# Designing a minibinder against phenylacetic acid degradation protein B

A tryptophan sits on a helix of the bacterial phenylacetic acid degradation protein B, offering a broad aromatic face. Threonines, a valine and a histidine share that helix, and acidic residues lie to either side. Here, a 73-residue minibinder against this site was varied one replacement at a time, each made on the best design so far, the incumbent. All structures and binding effects were computed, and none were measured.

Target sequence: MLDKVYDVFARKDRGDQLVHIGYVDAMDDETAKVHAWTTYDEERWFEMCVVERTAIVPVNRDDGPFAKARRAAHHD

Starting binder: SSAAFLFRLASLARQGPGVPSEELRETARFLRGRIRELRAEAEREPDDERRAKLRAFAFIHRYYAEKFERLAQ

Predicted complex (target, then binder):
């Protein structure tokens, strides 16, 4: 039973663009939403959303910008 | 911070079978204790948003506690 990686995007104000702020591990969408909301809680976000990393389609790189985003605590 | 704590739990979960079962059980017991504290705090919290955040945090503690209990089996 393996977790999925979800990338987290957010913006501070209605006029801002969504930016990648990090990621969370979760087994499903609903857990990912709660996980992201509790993890990235230092800022009052106007909008926050998550996307399963495997749903991101690389355009000009074989593995995309987030392929190596999983970081072992001891190796980064 | 919440981010640092949750990333440490995620790191431990990714190590999975490589973590001694006793450490997994100890971590799960710790998380279960925190769940009770967070829920009690939520019951006392008059602000709807802060209360929802406490309950969300308790939910994620339970998510990891159950994961570690399964890994320790």
């Amino acid at each position: 039973m393996l977790d999925k990686v979800y990338d987290v995007f957010a913006r501070k104000d209605r006029g801002d663009q969504l930016v990648h702020i990090g990621y969370v591990d979760a087994m499903d969408d609903e857990t990912a939403k709660v996980h992201a909301w509790t993890t990235y809680d230092e800022e009052r976000w106007f909008e926050m959303c998550v996307v399963e990393r495997t749903a991101i389609v690389p355009v000009n790189r074989d593995d995309g910008p987030f392929a190596k985003a999983r970081r072992a605590a001891h190796h980064d | 911070s919440s981010a640092a704590f949750l990333f440490r739990l995620a790191s431990l979960a990714r190590q999975g079978p490589g973590v001694p079962s006793e450490e997994l059980r100890e971590t799960a017991r710790f998380l279960r204790g925190r769940i009770r504290e967070l829920r009690a705090e939520a019951e006392r919290e008059p602000d709807d948003e802060r209360r929802a955040k406490l309950r969300a945090f308790a939910f994620i503690h339970r998510y990891y506690a159950e994961k570690f209990e399964r890994l320790a089996q």

In the starting model, the binder's first helix lay against target Thr38, Thr39 and Tyr40 and formed a salt bridge with target Asp25. Its third helix covered target Thr31, Val34, His35 and Trp37.

1. A56G, in the binder's third helix, was predicted to impair binding. Alanine's methyl group had rested against target Trp37, whereas glycine only grazed target Val34 and Thr38, and binder Glu49 lost its salt bridge to target Arg44. Glycine probably cost both packing and helix stability.

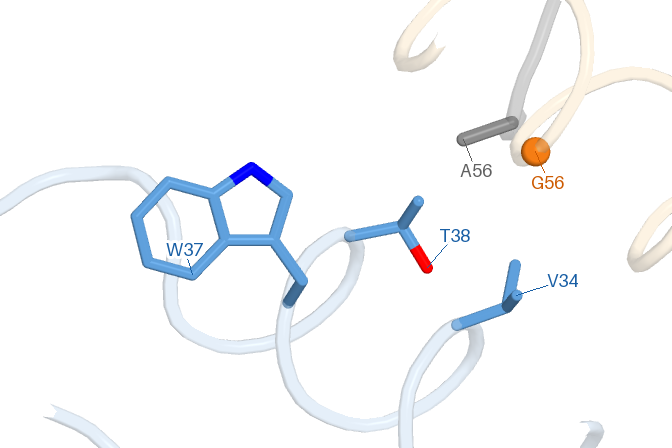
A56G near target Val34, Trp37 and Thr38, with the old side chain gray, the new one orange and target residues blue. The close-ups each come from a single predicted structure, whose polar contacts are dashed; the description keeps to bonds found in a majority of the models.

2. A10L, in the first helix, was computed to be unfavorable. Alanine had made only glancing contact with target Asp25. The leucine variant could not be placed reliably on the target, so contacts cannot explain the result.

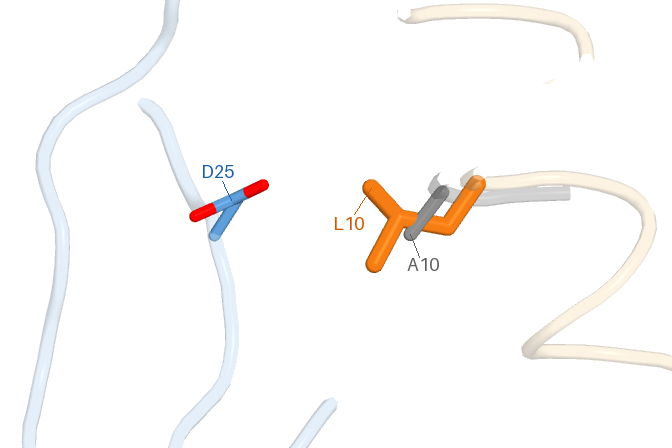
A10L beside target Asp25.

3. A3R was predicted to be helpful and gave a new incumbent. Near the start of the first helix, alanine had touched only target Thr39. Arginine kept that contact, reached target Tyr40 and formed a salt bridge with target Glu42. These gains apparently outweighed binder Phe7 losing touch with the same tyrosine.

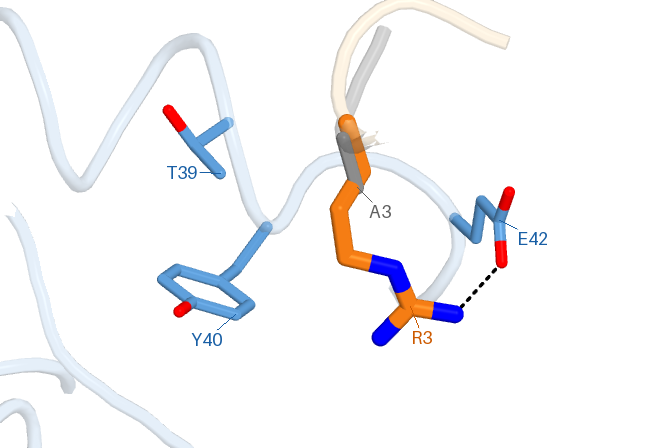
A3R with target Thr39, Tyr40 and Glu42.

4. I60M, in the third helix, was predicted to improve binding and was carried forward. Methionine retained isoleucine's contacts with target Val34 and His35 and added Thr31, while binder Lys53 gained a hydrogen bond to the backbone of target Trp37. A longer, flexible side chain may follow this helical surface more closely.

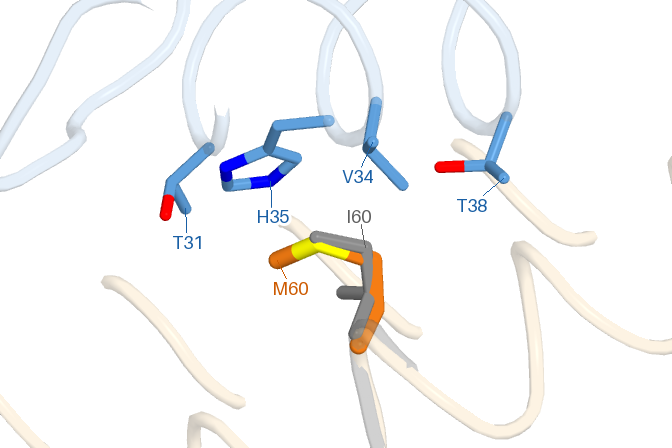
I60M among target Thr31, Val34, His35 and Thr38.

5. E49V was computed to be neutral, so the incumbent stayed. At this third-helix position, glutamate and valine alike merely brushed target Trp37, suggesting a peripheral role. Binder Phe57 picked up contact with target Thr38 without evident benefit.

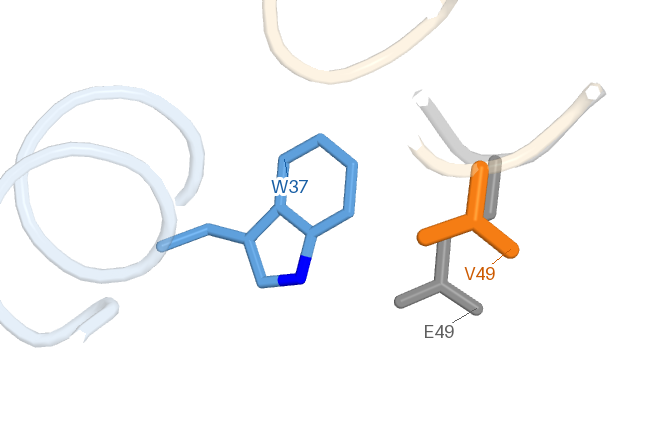
E49V beside target Trp37.

6. The replacement A52R was predicted to be harmless, but was not kept. Arginine leaned against target Trp37 from the third helix just as alanine had, and its extra length and charge found no new partner.

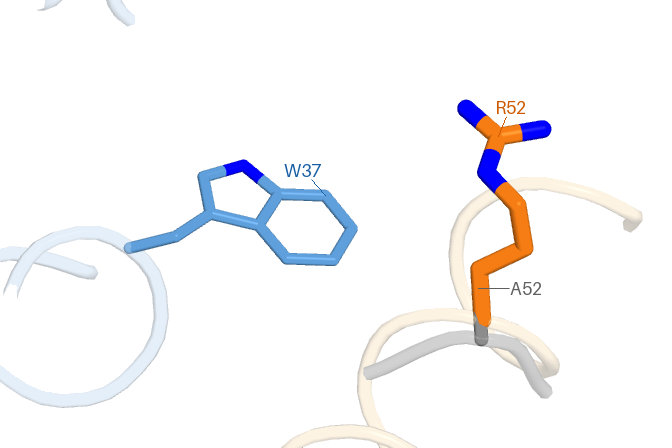
A52R next to target Trp37.

7. Binding was predicted to be impaired by F7V, in the first helix. Phenylalanine had lain against target Thr39, while valine made no lasting contact. Binder Arg3 also lost its salt bridge, and binder Leu6 and Met60 parted from target His35 and Thr31, respectively. The large ring may help seat its neighbors.

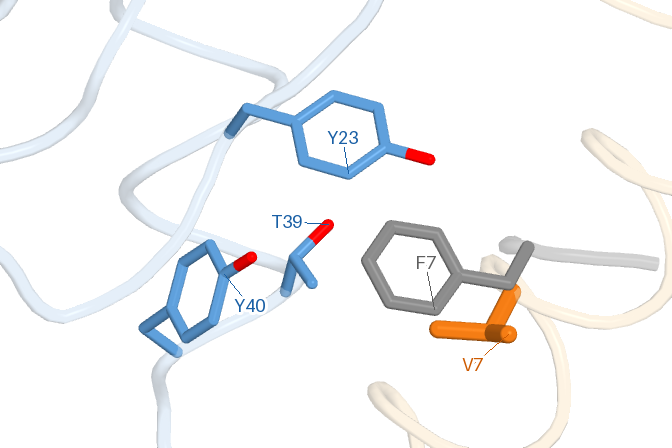
F7V with target Tyr23, Thr39 and Tyr40.

8. Y64V was computed to be strongly unfavorable. In the incumbent, this third-helix tyrosine only skimmed target Asp25 and His35, which hardly explains so large a loss. With valine, the binder's placement became uncertain. Lost bulk, or valine's poor fit to helices, may have contributed.

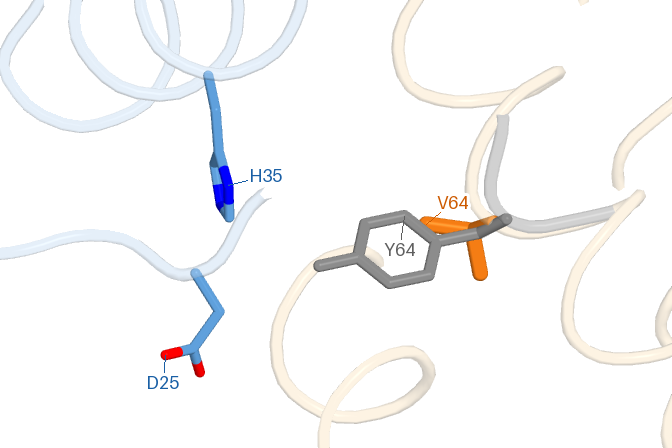
Y64V near target Asp25 and His35.

9. F59L, also in the third helix, was predicted to be harmful. Phenylalanine had covered target Thr31 and Val34, but leucine scarcely reached the latter. Among other shifts, binder Tyr63 lost its hydrogen bond to the backbone of target Met27. A smaller hydrophobic group seemed unable to span this patch.

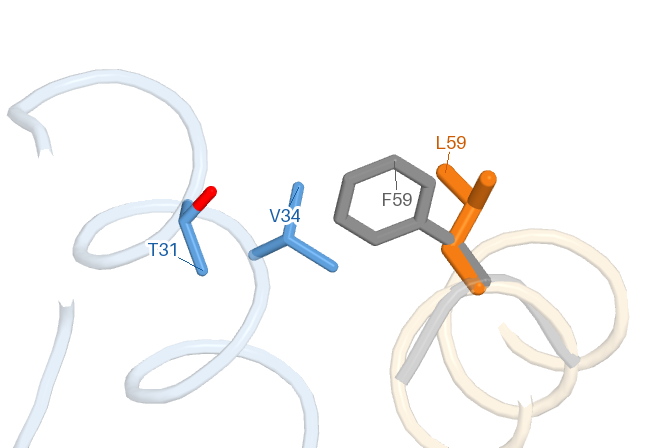
F59L facing target Thr31 and Val34.

10. A10Q was computed to be favorable and joined the incumbent. Where alanine had hardly met target Asp25, glutamine settled against Val24 and Asp25 and hydrogen-bonded to the latter's backbone. An amide suits the exposed backbone of a strand, which plausibly outweighed binder Leu6 losing contact with target His35.

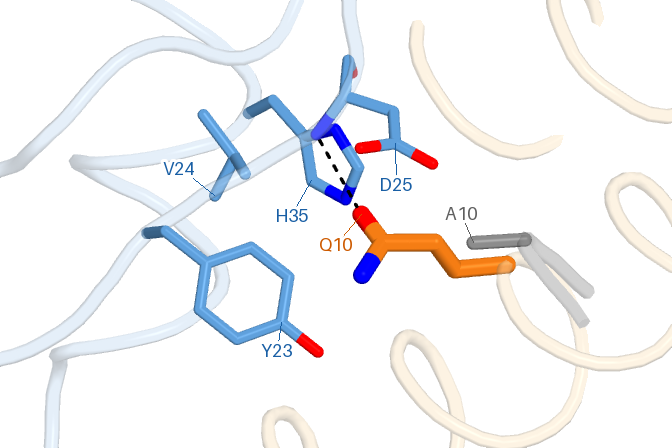
A10Q with target Tyr23, Val24, Asp25 and His35.

11. L6P was predicted to impair binding severely. Leucine had contacted target Thr38 and Thr39, whereas proline kept only Thr39, and contacts shifted along both binding helices. Proline lacks the backbone hydrogen that helical bonding needs, so it probably distorted the first helix.

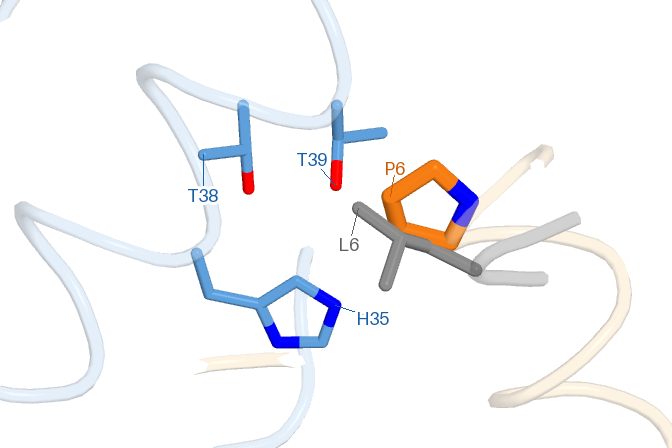
L6P near target His35, Thr38 and Thr39.

12. At the same position, L6Q was predicted to be harmless, though leucine stayed. Glutamine still touched target Thr39 and formed hydrogen bonds with Thr38, Thr39 and the backbone of His35 and Thr39. Threonine hydroxyls welcome an amide, but losses elsewhere, including binder Arg3's salt bridge, may have cancelled the gain.

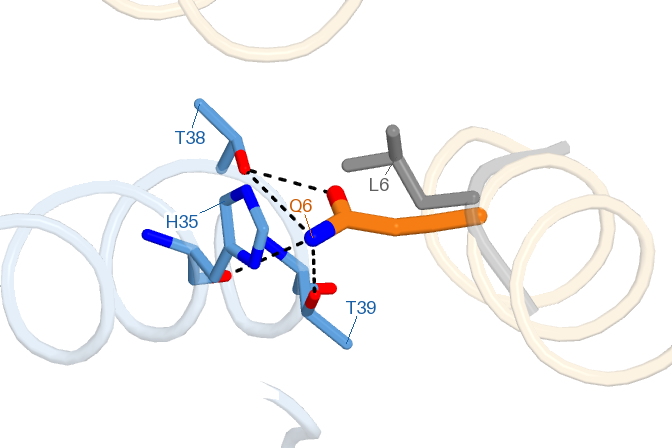
L6Q alongside target His35, Thr38 and Thr39.

13. Q10M left predicted binding about the same and was not adopted. Methionine gave up glutamine's backbone hydrogen bond but lay along target Tyr23 as well as Val24 and Asp25. Broader packing apparently compensated. Both side chains are long and flexible, which might explain why they fared better than leucine.

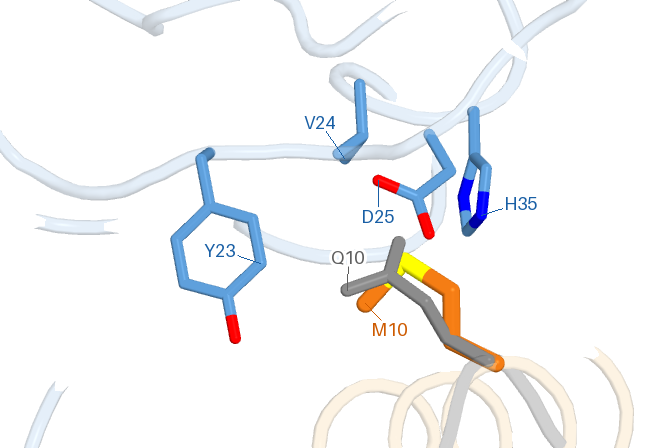
Q10M with target Tyr23, Val24, Asp25 and His35.

14. The next step, Q10R, was computed to be highly unfavorable. Arginine contacted target Tyr23 and Asp25, left Val24, and moved the backbone hydrogen bond from Asp25 to Tyr23. It formed no salt bridge, and binder Tyr63 lost its hold on target Met27. Accommodating so large a charged group may have disturbed the nearby interface.

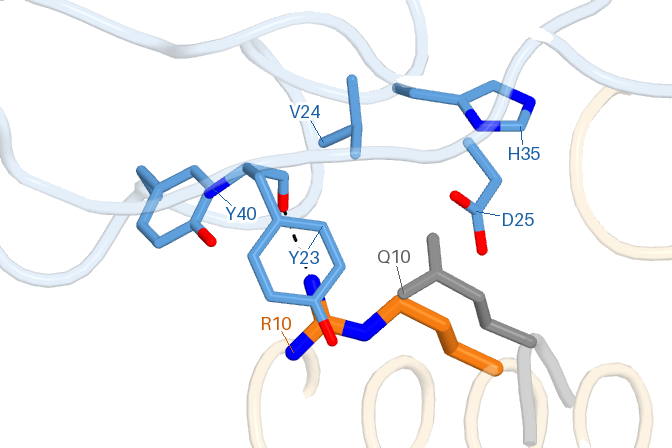
Q10R among target Tyr23, Val24, Asp25, His35 and Tyr40.

15. E49Y was predicted to make little difference, leaving the incumbent in place. Tyrosine rested against target Trp37 and Arg44, which glutamate had only grazed, while binder Met60 lost contact with target Thr31. Added packing at this edge seemed to bring no net benefit.

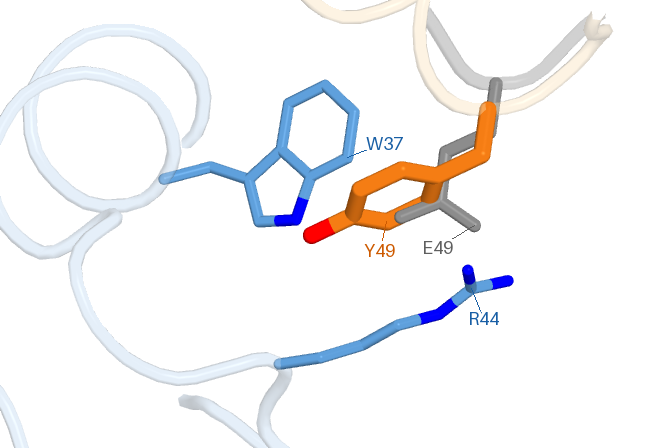
E49Y beside target Trp37 and Arg44.

16. R3A, restoring the starting residue, was predicted to be harmful. Alanine kept target Thr39 but gave up the contact with Tyr40 and the salt bridge with Glu42. No other contacts changed, supporting the view that arginine's own reach and charge mattered.

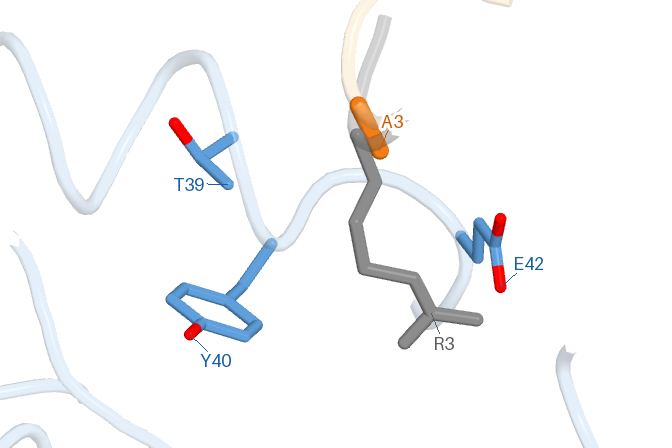
R3A with target Thr39, Tyr40 and Glu42.

17. L6I was computed to be very unfavorable. Isoleucine kept target Thr38 but exchanged Thr39 for His35, and binder Tyr63 lost its hydrogen bond to target Met27. Unlike leucine and glutamine, isoleucine branches right beside the backbone, which may have shifted how the first helix sat.

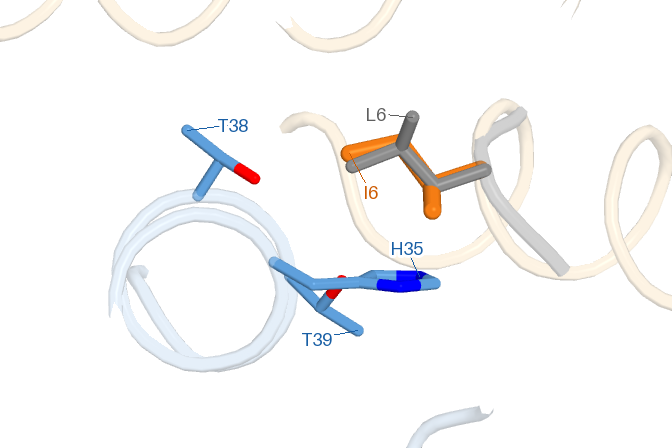
L6I near target His35, Thr38 and Thr39.

18. E49R was predicted to be neutral and was not retained. Glutamate had brushed target Trp37 and Arg44, whereas arginine lay against Arg44 despite their like charges. A salt bridge gained between binder Lys53 and target Asp41 may have offset the repulsion, or this position may simply matter little.

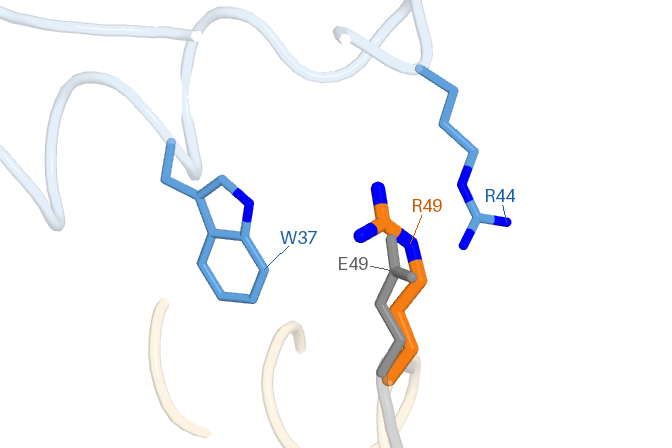
E49R next to target Trp37 and Arg44.

19. R14E, in the first helix, was predicted to impair binding greatly. Arginine had formed a salt bridge with target Asp25, and glutamate put a negative charge beside that same carboxylate. Turning attraction into repulsion was the likely cause.

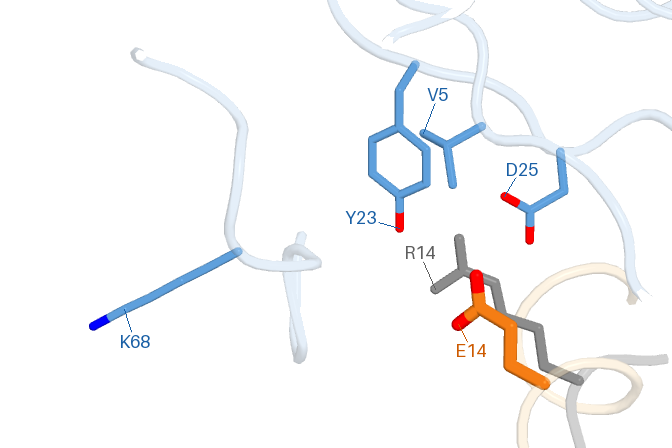
R14E with target Val5, Tyr23, Asp25 and Lys68.

The best design overall came from step 10 and carried A3R+I60M+A10Q. It was predicted to bind far better than the start, and its interface was modelled with confidence.

Final binder: SSRAFLFRLQSLARQGPGVPSEELRETARFLRGRIRELRAEAEREPDDERRAKLRAFAFMHRYYAEKFERLAQ

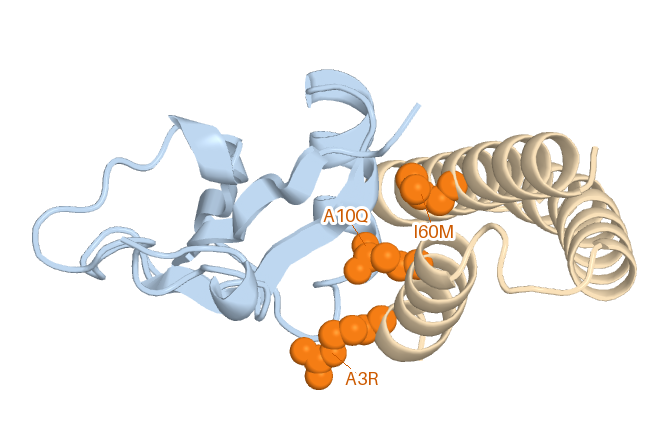
The final complex, with the target pale blue, the binder pale orange and the side chains of A3R+I60M+A10Q as orange spheres.

For this target, the predictions favored a packed center flanked by positive charges. Binder Arg3 paired with target Glu42, and binder Arg14 with target Asp25. Binder position 10 suited glutamine or methionine along the target's strand, and position 6 suited leucine or glutamine beside its threonines.

Over the target's helix, the predictions favored binder Met60, aromatic rings at binder positions 7, 59 and 64, and alanine over glycine at 56, against target Trp37. Binder Tyr63 and Lys67 engaged target Asp3 but were never varied, while binder positions 49 and 52 tolerated change without gain.

The binder replacements to avoid, by these predictions, were proline or isoleucine at 6, glycine at 56, leucine or arginine at 10, smaller aliphatic groups in place of those rings, and any that removed the charge at 3 or reversed it at 14.